The target is a Cro/Cl family transcriptional regulator, or possibly one domain of it.

Target sequence: MRNNLKYYRELRGLTTRELAKRSRVSQAHIVFIEQEKRAPTIPIARRIAKALDCELDEIFPEEYEHLKI

Starting binder sequence: MTIEEAIEIIIEIDEKLNEDPKNLSKEDLEIGKKAAEVLRNGKIKEEQRKLVKEALKKMDELYEKLSDSKAYDEALQLLSDFIIAFEELLEQ

Predicted complex (target, then binder):
């Protein structure tokens, strides 16, 4: 599933390890989401969006809603 | 396979990888992936949450330790499956 996670993470100047620390989501999970193979659950997605100071739909566009996790 | 069995299998494989991250048989890969898939659709009881949290912390630490090297790609992929499964279980 396509997302903008890598874009916003890099815009904020964060490594995957730094984002993991901020979001309390494992580094492995963040790397997996950036590979665009599967959408995260809503709770995981919200923790990431909060850590990046982004809206959920900026990182995971409206197409994300069609997959319902 | 039950949720409890899947958790035990994952913890057992993590222990093997902590001893030697190249100690990963084809059978370990197959059963580990199956266990992670079982957990993806499962729920845990309150009494299981502490064990899952402690195991997740260990797996996350091992993943970080190994992630700077390409030599452990298979171990990293399997650990990733385990970590994601455990994190999703805890978010319920």
């Amino acid at each position: 599933m396509r997302n903008n996670l890598k874009y916003y993470r890099e815009l904020r100047g964060l490594t995957t390890r730094e984002l993991a620390k901020r979001s309390r989501v494992s580094q492995a999970h963040i790397v997996f989401i950036e590979q665009e193979k599967r959408a995260p659950t809503i709770p995981i997605a919200r923790r990431i969006a909060k850590a990046l100071d982004c809206e959920l739909d900026e990182i995971f566009p409206e197409e994300y809603e069609h997959l319902k996790i | 396979m039950t949720i409890e069995e899947a958790i035990e299998i994952i913890i057992e494989i993590d222990e093997k990888l902590n001893e030697d991250p190249k100690n990963l048989s084809k059978e370990d890969l197959e059963i580990g992936k199956k266990a992670a898939e079982v957990l993806r659709n499962g729920k845990i009881k309150e009494e299981q949450r502490k064990l899952v949290k402690e195991a997740l912390k260990k797996m996350d630490e091992l993943y970080e330790k190994l992630s700077d090297s390409k030599a452990y790609d298979e171990a990293l992929q399997l650990l990733s499956d385990f970590i994601i499964a455990f994190e999703e279980l805890l978010e319920q």

All structures and effects on binding here are computed rather than measured, so they may be mistaken.

Q: Could changing the binder's Glu64 to Asp and Ile84 to Asp cost it some grip on the target?

A: Yes, the predicted grip is far looser than that of the reference, the best design so far and for now the starting one. Glu64 makes a backbone hydrogen bond with the target's Arg17, and Ile84 rests against its His29 and Phe32. The variant has no reliable placement. A charge beside those rings may be costly, but this pair cannot separate the substitutions.

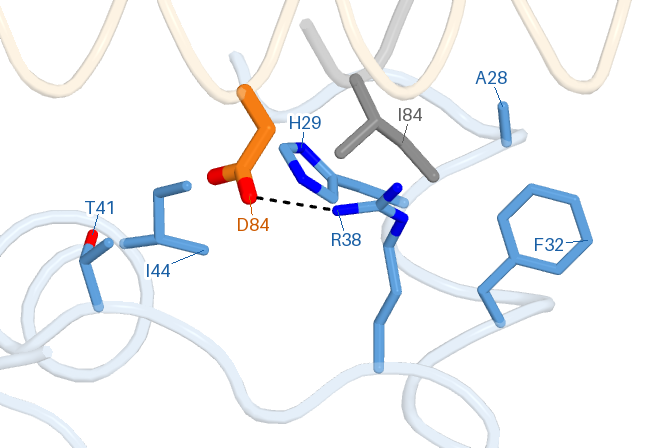
Ile84 to Asp near the target's His29 and Phe32, with the old side chain gray, the new one orange and target residues blue. In every panel, a dashed line is a polar contact in that particular model; some don't hold up in repeat predictions, and the text doesn't count them.

Q: Would Glu64 to Pro with Glu88 to Leu make this a weaker binder?

A: Yes, much weaker in the prediction, with no dependable bound structure. Proline may disturb the binder's third helix, while leucine cannot keep Glu88's salt bridge to the target's Arg38. Either could be responsible.

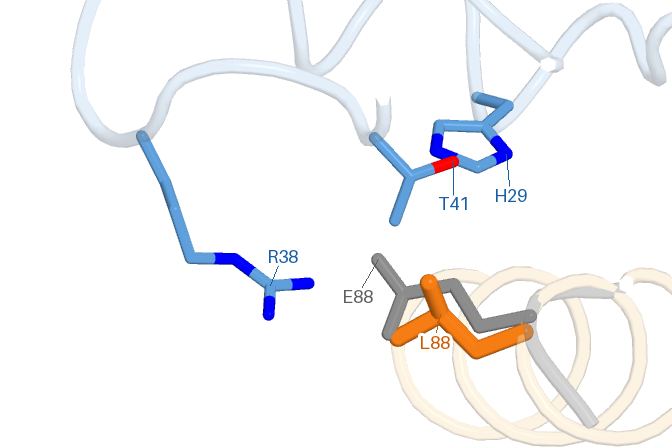
Glu88 to Leu, laid onto the earlier design's pose, with the target's His29, Arg38 and Thr41.

Q: Is Tyr63 to Phe with Ser67 to Asn neutral for binding?

A: No, it is predicted to be detrimental. Tyr63 lies against the target's Gln27 and Ala28, whereas phenylalanine meets Ala28, Val31 and Phe32. Ser67 hydrogen bonds to the target's Arg17, but asparagine only grazes Gln27 and Val31. Elsewhere, the target's Arg38 trades the binder's Glu88 for Asp81 as its salt-bridge partner, among other shifts. The new contacts apparently do not repay the lost ones.

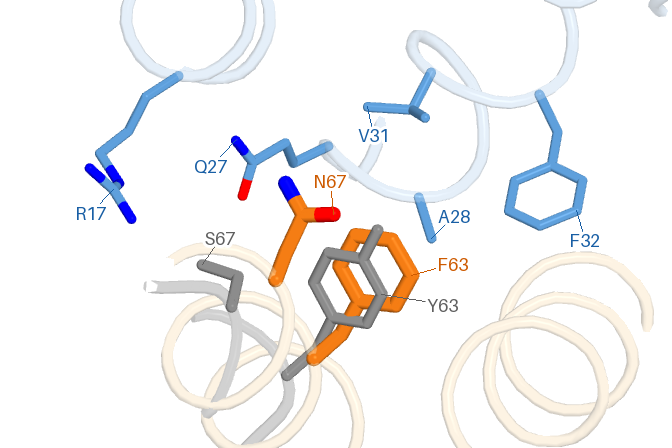
Tyr63 to Phe and Ser67 to Asn, with the target's Arg17, Gln27, Ala28, Val31 and Phe32.

Q: Could Asp68 to Asn loosen the binder's hold?

A: No, the modelled hold stays about as before. Asp68, in a binder loop, forms a salt bridge with the target's Arg17, which the uncharged asparagine only brushes. That bridge seems to be worth little. The reference is unchanged.

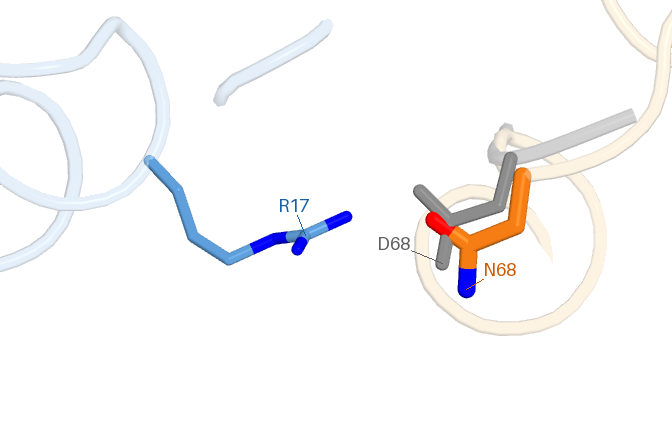
Asp68 to Asn beside the target's Arg17.

Q: Can you tell whether Tyr63 to Thr weakens binding?

A: It does, and the predicted loss is large, leaving no trustworthy complex. Threonine is short and branched, so it probably cannot cover the target's Gln27 and Ala28 as the tyrosine ring does. It also suits a helix less well.

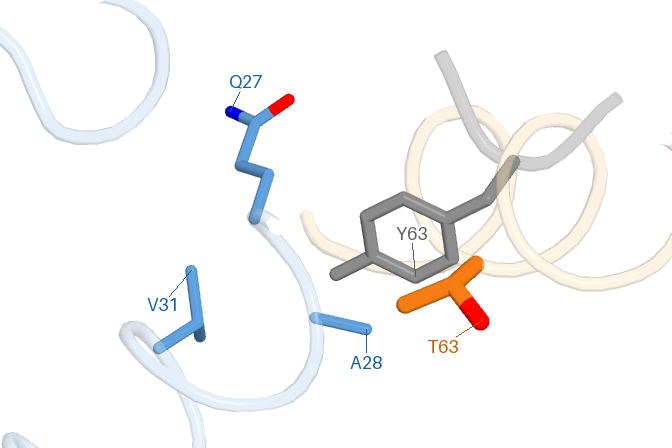
Tyr63 to Thr near the target's Gln27, Ala28 and Val31.

Q: Is Glu91 to Lys a neutral substitution?

A: No, it is computed to be severely detrimental. Glu91, near the binder's end, leans on the target's Pro43 and Ile44 and pairs with its Arg47. The variant's position is uncertain, but a positive lysine would plausibly be repelled by that arginine.

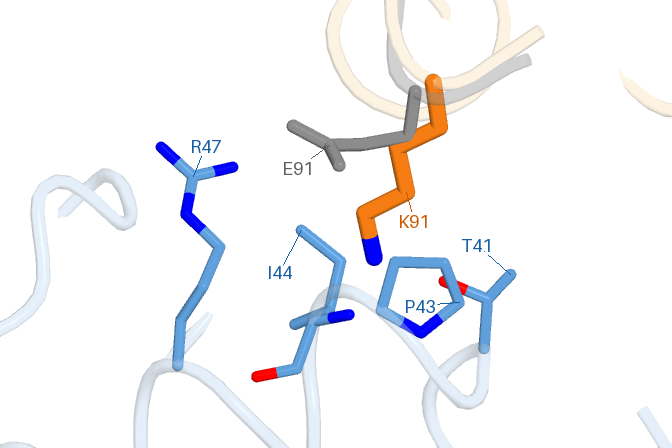
Glu91 to Lys, laid onto the earlier design's pose, with the target's Pro43, Ile44 and Arg47.

Q: Might Asp60 to Glu with Tyr63 to Val cost some grip?

A: Yes, the predicted grip loosens sharply, and no convincing arrangement emerges. Asp60 only skims the target's Ser26 and Gln27. Valine resembles the threonine already tried at binder position 63, so losing the ring is the likelier cause, although Glu60 may contribute.

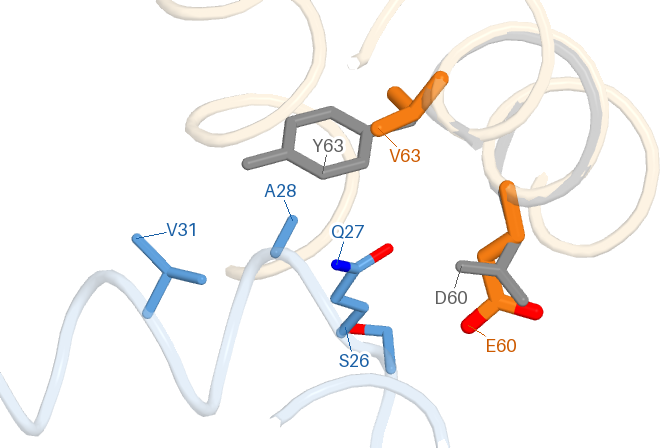
Tyr63 to Val and Asp60 to Glu, laid onto the earlier design's pose, with the target's Ser26, Gln27, Ala28 and Val31.

Q: Does Ile84 to Ala with Glu88 to Gln give a weaker binder?

A: Yes, a far weaker one is expected, without a settled binding position. Alanine offers little bulk to the target's His29 and Phe32, and glutamine lacks the charge that pairs with its Arg38. Both changes fall on the binder's fourth helix, and their effects cannot be told apart.

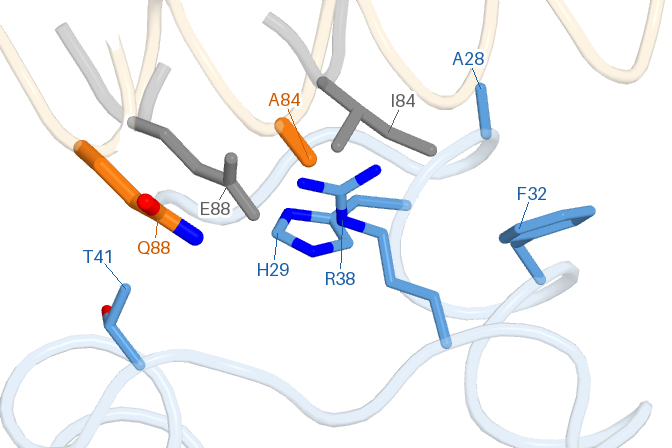
Ile84 to Ala and Glu88 to Gln, with the target's His29, Phe32, Arg38 and Thr41.

Q: Is Glu91 to Val neutral as far as binding goes?

A: No, it is predicted to be beneficial. Valine gives up the salt bridge to the target's Arg47 but nestles against Pro43, Ile44 and Arg47 itself. This patch seems to prefer a compact nonpolar group to either charge tried. The binder's Glu64 also gains a salt bridge to the target's Arg17, while Glu87 reaches the target's Ile44 and Glu88 its His29. This variant becomes the reference.

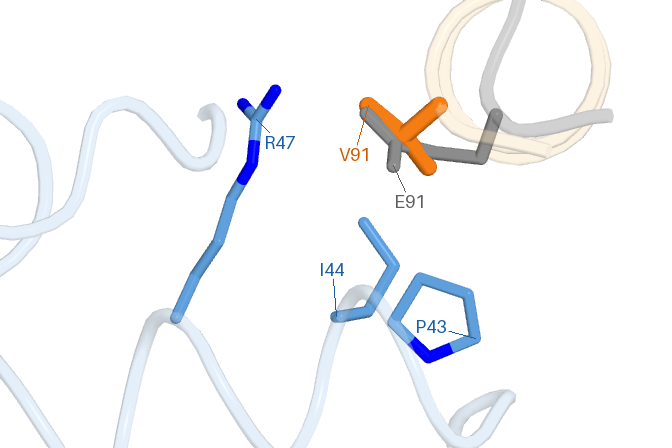
Glu91 to Val with the target's Pro43, Ile44 and Arg47.

Q: Could Glu88 to Phe take away some of the grip?

A: Yes, much of the modelled grip goes, along with any clear placement. In the current reference, Glu88 sits against the target's His29 and Thr41. A bulky nonpolar ring may fit poorly in these polar surroundings, close to the target's positive Arg38.

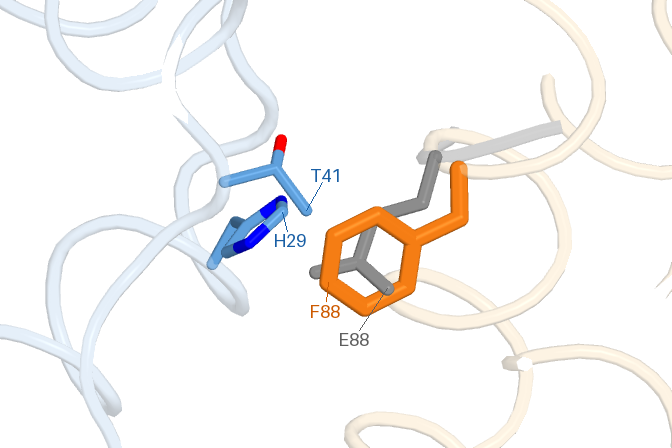
Glu88 to Phe, laid onto the earlier design's pose, with the target's His29 and Thr41.

Q: Would you expect Glu37 to Asp to weaken the binder?

A: Not weaker, just about equivalent in the prediction. Neither side chain keeps a lasting contact with the target from the binder's second helix. Val91 loses touch with the target's Arg47, at no evident cost. The reference stays.

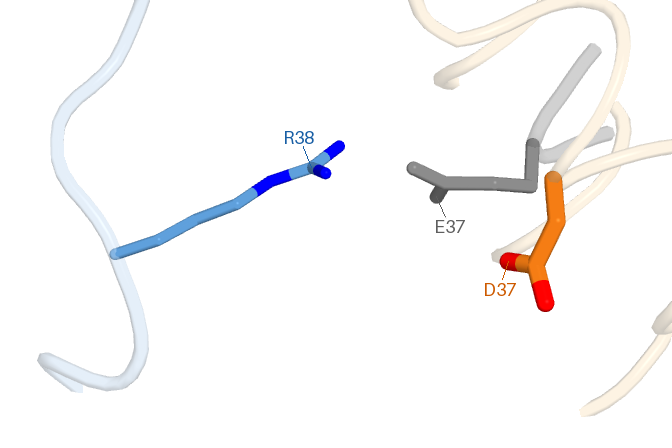
Glu37 to Asp, shown with the target's Arg38.

Q: Does Asp60 to Gln with Tyr63 to Phe leave binding unchanged?

A: No, the pair is predicted to be very harmful, and the complex cannot be placed with confidence. In the reference, Asp60 grazes the target's Ser26 and Tyr63 covers its Ala28. Both variants carrying Phe63 have lost ground, so the tyrosine hydroxyl may matter. However, each carries another substitution, and the contacts reveal no role for that hydroxyl.

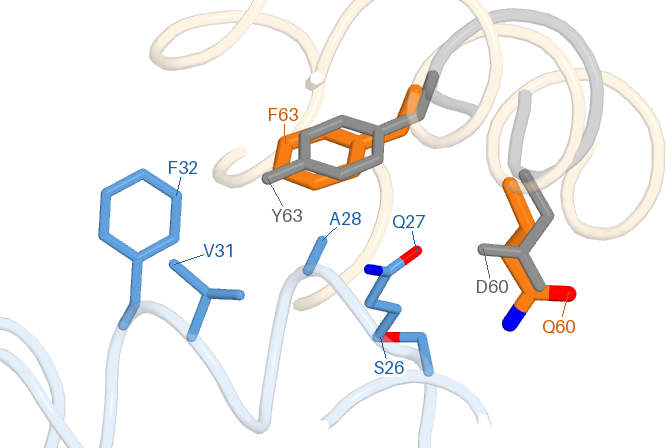
Tyr63 to Phe and Asp60 to Gln, with the target's Ser26, Gln27, Ala28, Val31 and Phe32.

Q: Could Arg40 to Lys with Glu87 to Ile loosen the grip?

A: Yes, the computed grip loosens greatly, with no credible bound arrangement. Arg40 lies against the target's like-charged Arg38, and lysine keeps that charge. Glu87 hydrogen bonds to the target's His29 and to both the side chain and backbone of its Ser26. Isoleucine's side chain can make none of these bonds, which makes it the stronger suspect, though it is not tested alone.

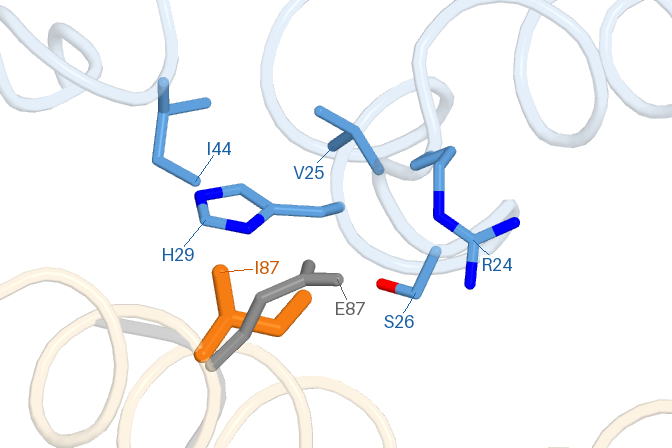
Glu87 to Ile, laid onto the earlier design's pose, with the target's Val25, Ser26, His29 and Ile44.

Q: Is the binder weaker with Asp68 to Asn and Ser80 to Ala?

A: Not weaker; it is predicted to be stronger, in fact. Ser80 scarcely reaches the target's Ala28 and Phe32, whereas alanine settles against Phe32, and the binder's Ile84 now also meets the target's Arg38. The binder's positions 67 and 68 both let go of the target's Arg17, and Glu87 and Glu88 lose their added contacts with its Ile44 and His29.

Asn68 alone made little difference in the starting design, which points toward Ala80, a nonpolar, helix-favoring residue facing an aromatic ring. That remains an inference, since Ala80 is not tested alone. Both substitutions enter the reference.

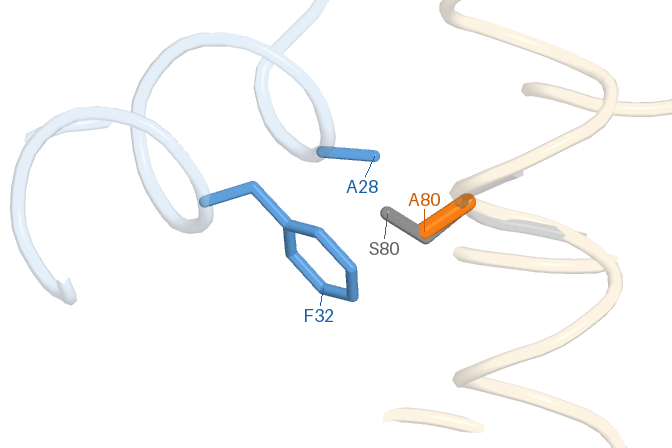
Ser80 to Ala with the target's Ala28 and Phe32.

Q: Is Gln77 to His a neutral change?

A: No, the prediction is that it is detrimental. Gln77 makes only glancing contact with the target's Phe32, while histidine presses against that ring and hydrogen bonds to the target's Lys37. These contacts look favorable and do not explain the loss.

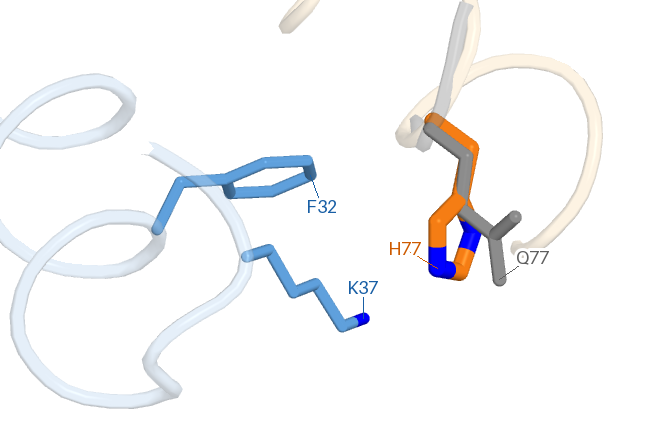
Gln77 to His with the target's Phe32 and Lys37.

Q: Could Ile84 to Asp, on its own, cost the binder some grip?

A: Yes, the predicted grip is far looser, and no reliable complex forms. Ile84 fits against the target's His29, Phe32 and Arg38. Aspartate probably fails to replace that nonpolar surface, even with an arginine nearby. This substitution could by itself account for the first variant's result.

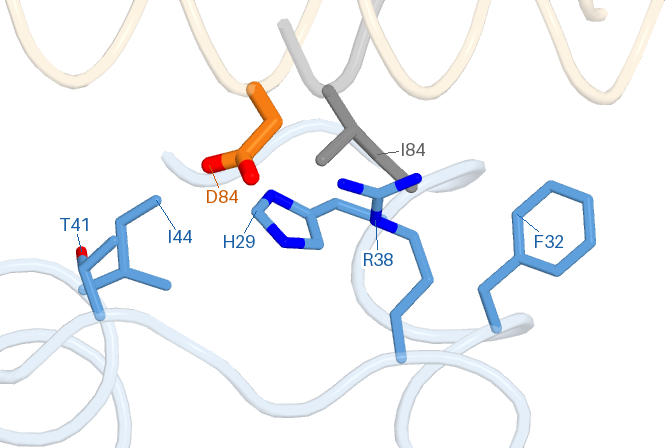
Ile84 to Asp with the target's His29, Phe32 and Arg38.

Q: And does Glu64 to Asp, on its own, make a weaker binder?

A: Not weaker, just roughly equivalent as modelled. The shorter acid keeps the salt bridge to the target's Arg17, so either length appears to serve. This further implicates Asp84 in the first variant. The reference stays.

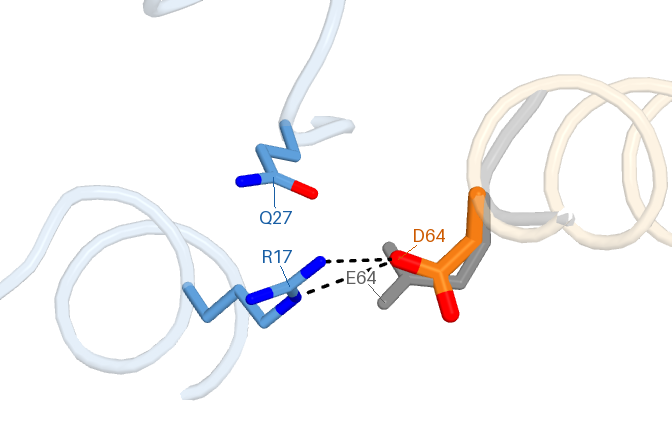
Glu64 to Asp with the target's Arg17 and Gln27.

The best design overall carries Asp68 to Asn, Ser80 to Ala and Glu91 to Val. It is predicted to bind far better than the starting design, with a confidently modelled interface.

Final binder sequence: MTIEEAIEIIIEIDEKLNEDPKNLSKEDLEIGKKAAEVLRNGKIKEEQRKLVKEALKKMDELYEKLSNSKAYDEALQLLADFIIAFEELLVQ

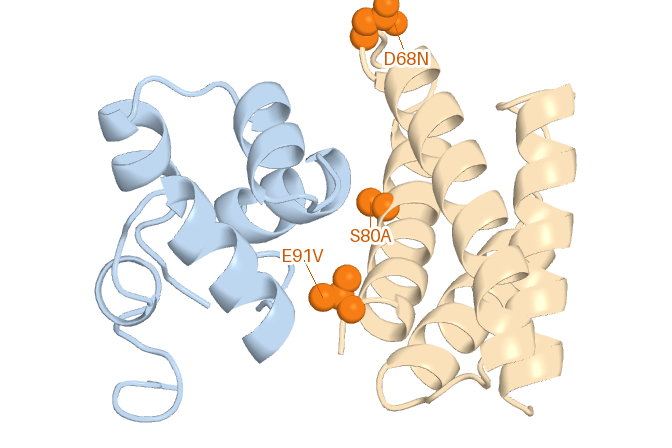
The whole final complex, with the target pale blue, the binder pale orange and side chains that differ from the start as orange spheres.

What, then, does this target want? The predictions favor a largely nonpolar face on the binder's fourth helix: Ala80 against the target's Phe32, Ile83 against its Ala28, and Ile84 against its His29, Phe32 and Arg38. Just beyond that helix, they favor a compact nonpolar Val91 on the target's Pro43 and Ile44. From the third helix, they favor tyrosine at position 63 over the target's Ala28.

Among the polar contacts, they favor keeping Glu87 for hydrogen bonds to the target's Ser26 and His29, though the evidence comes from a paired change, and Glu88 beside its Arg38 and Thr41. Either acid at binder position 64 can pair with the target's Arg17, while the charge at position 68 appears dispensable.

On the binder, the predictions argue against aspartate at 84, lysine at 91, a small branched residue at 63, phenylalanine at 88 and histidine at 77. An extra hydrogen bond or salt bridge does not by itself promise better predicted binding here.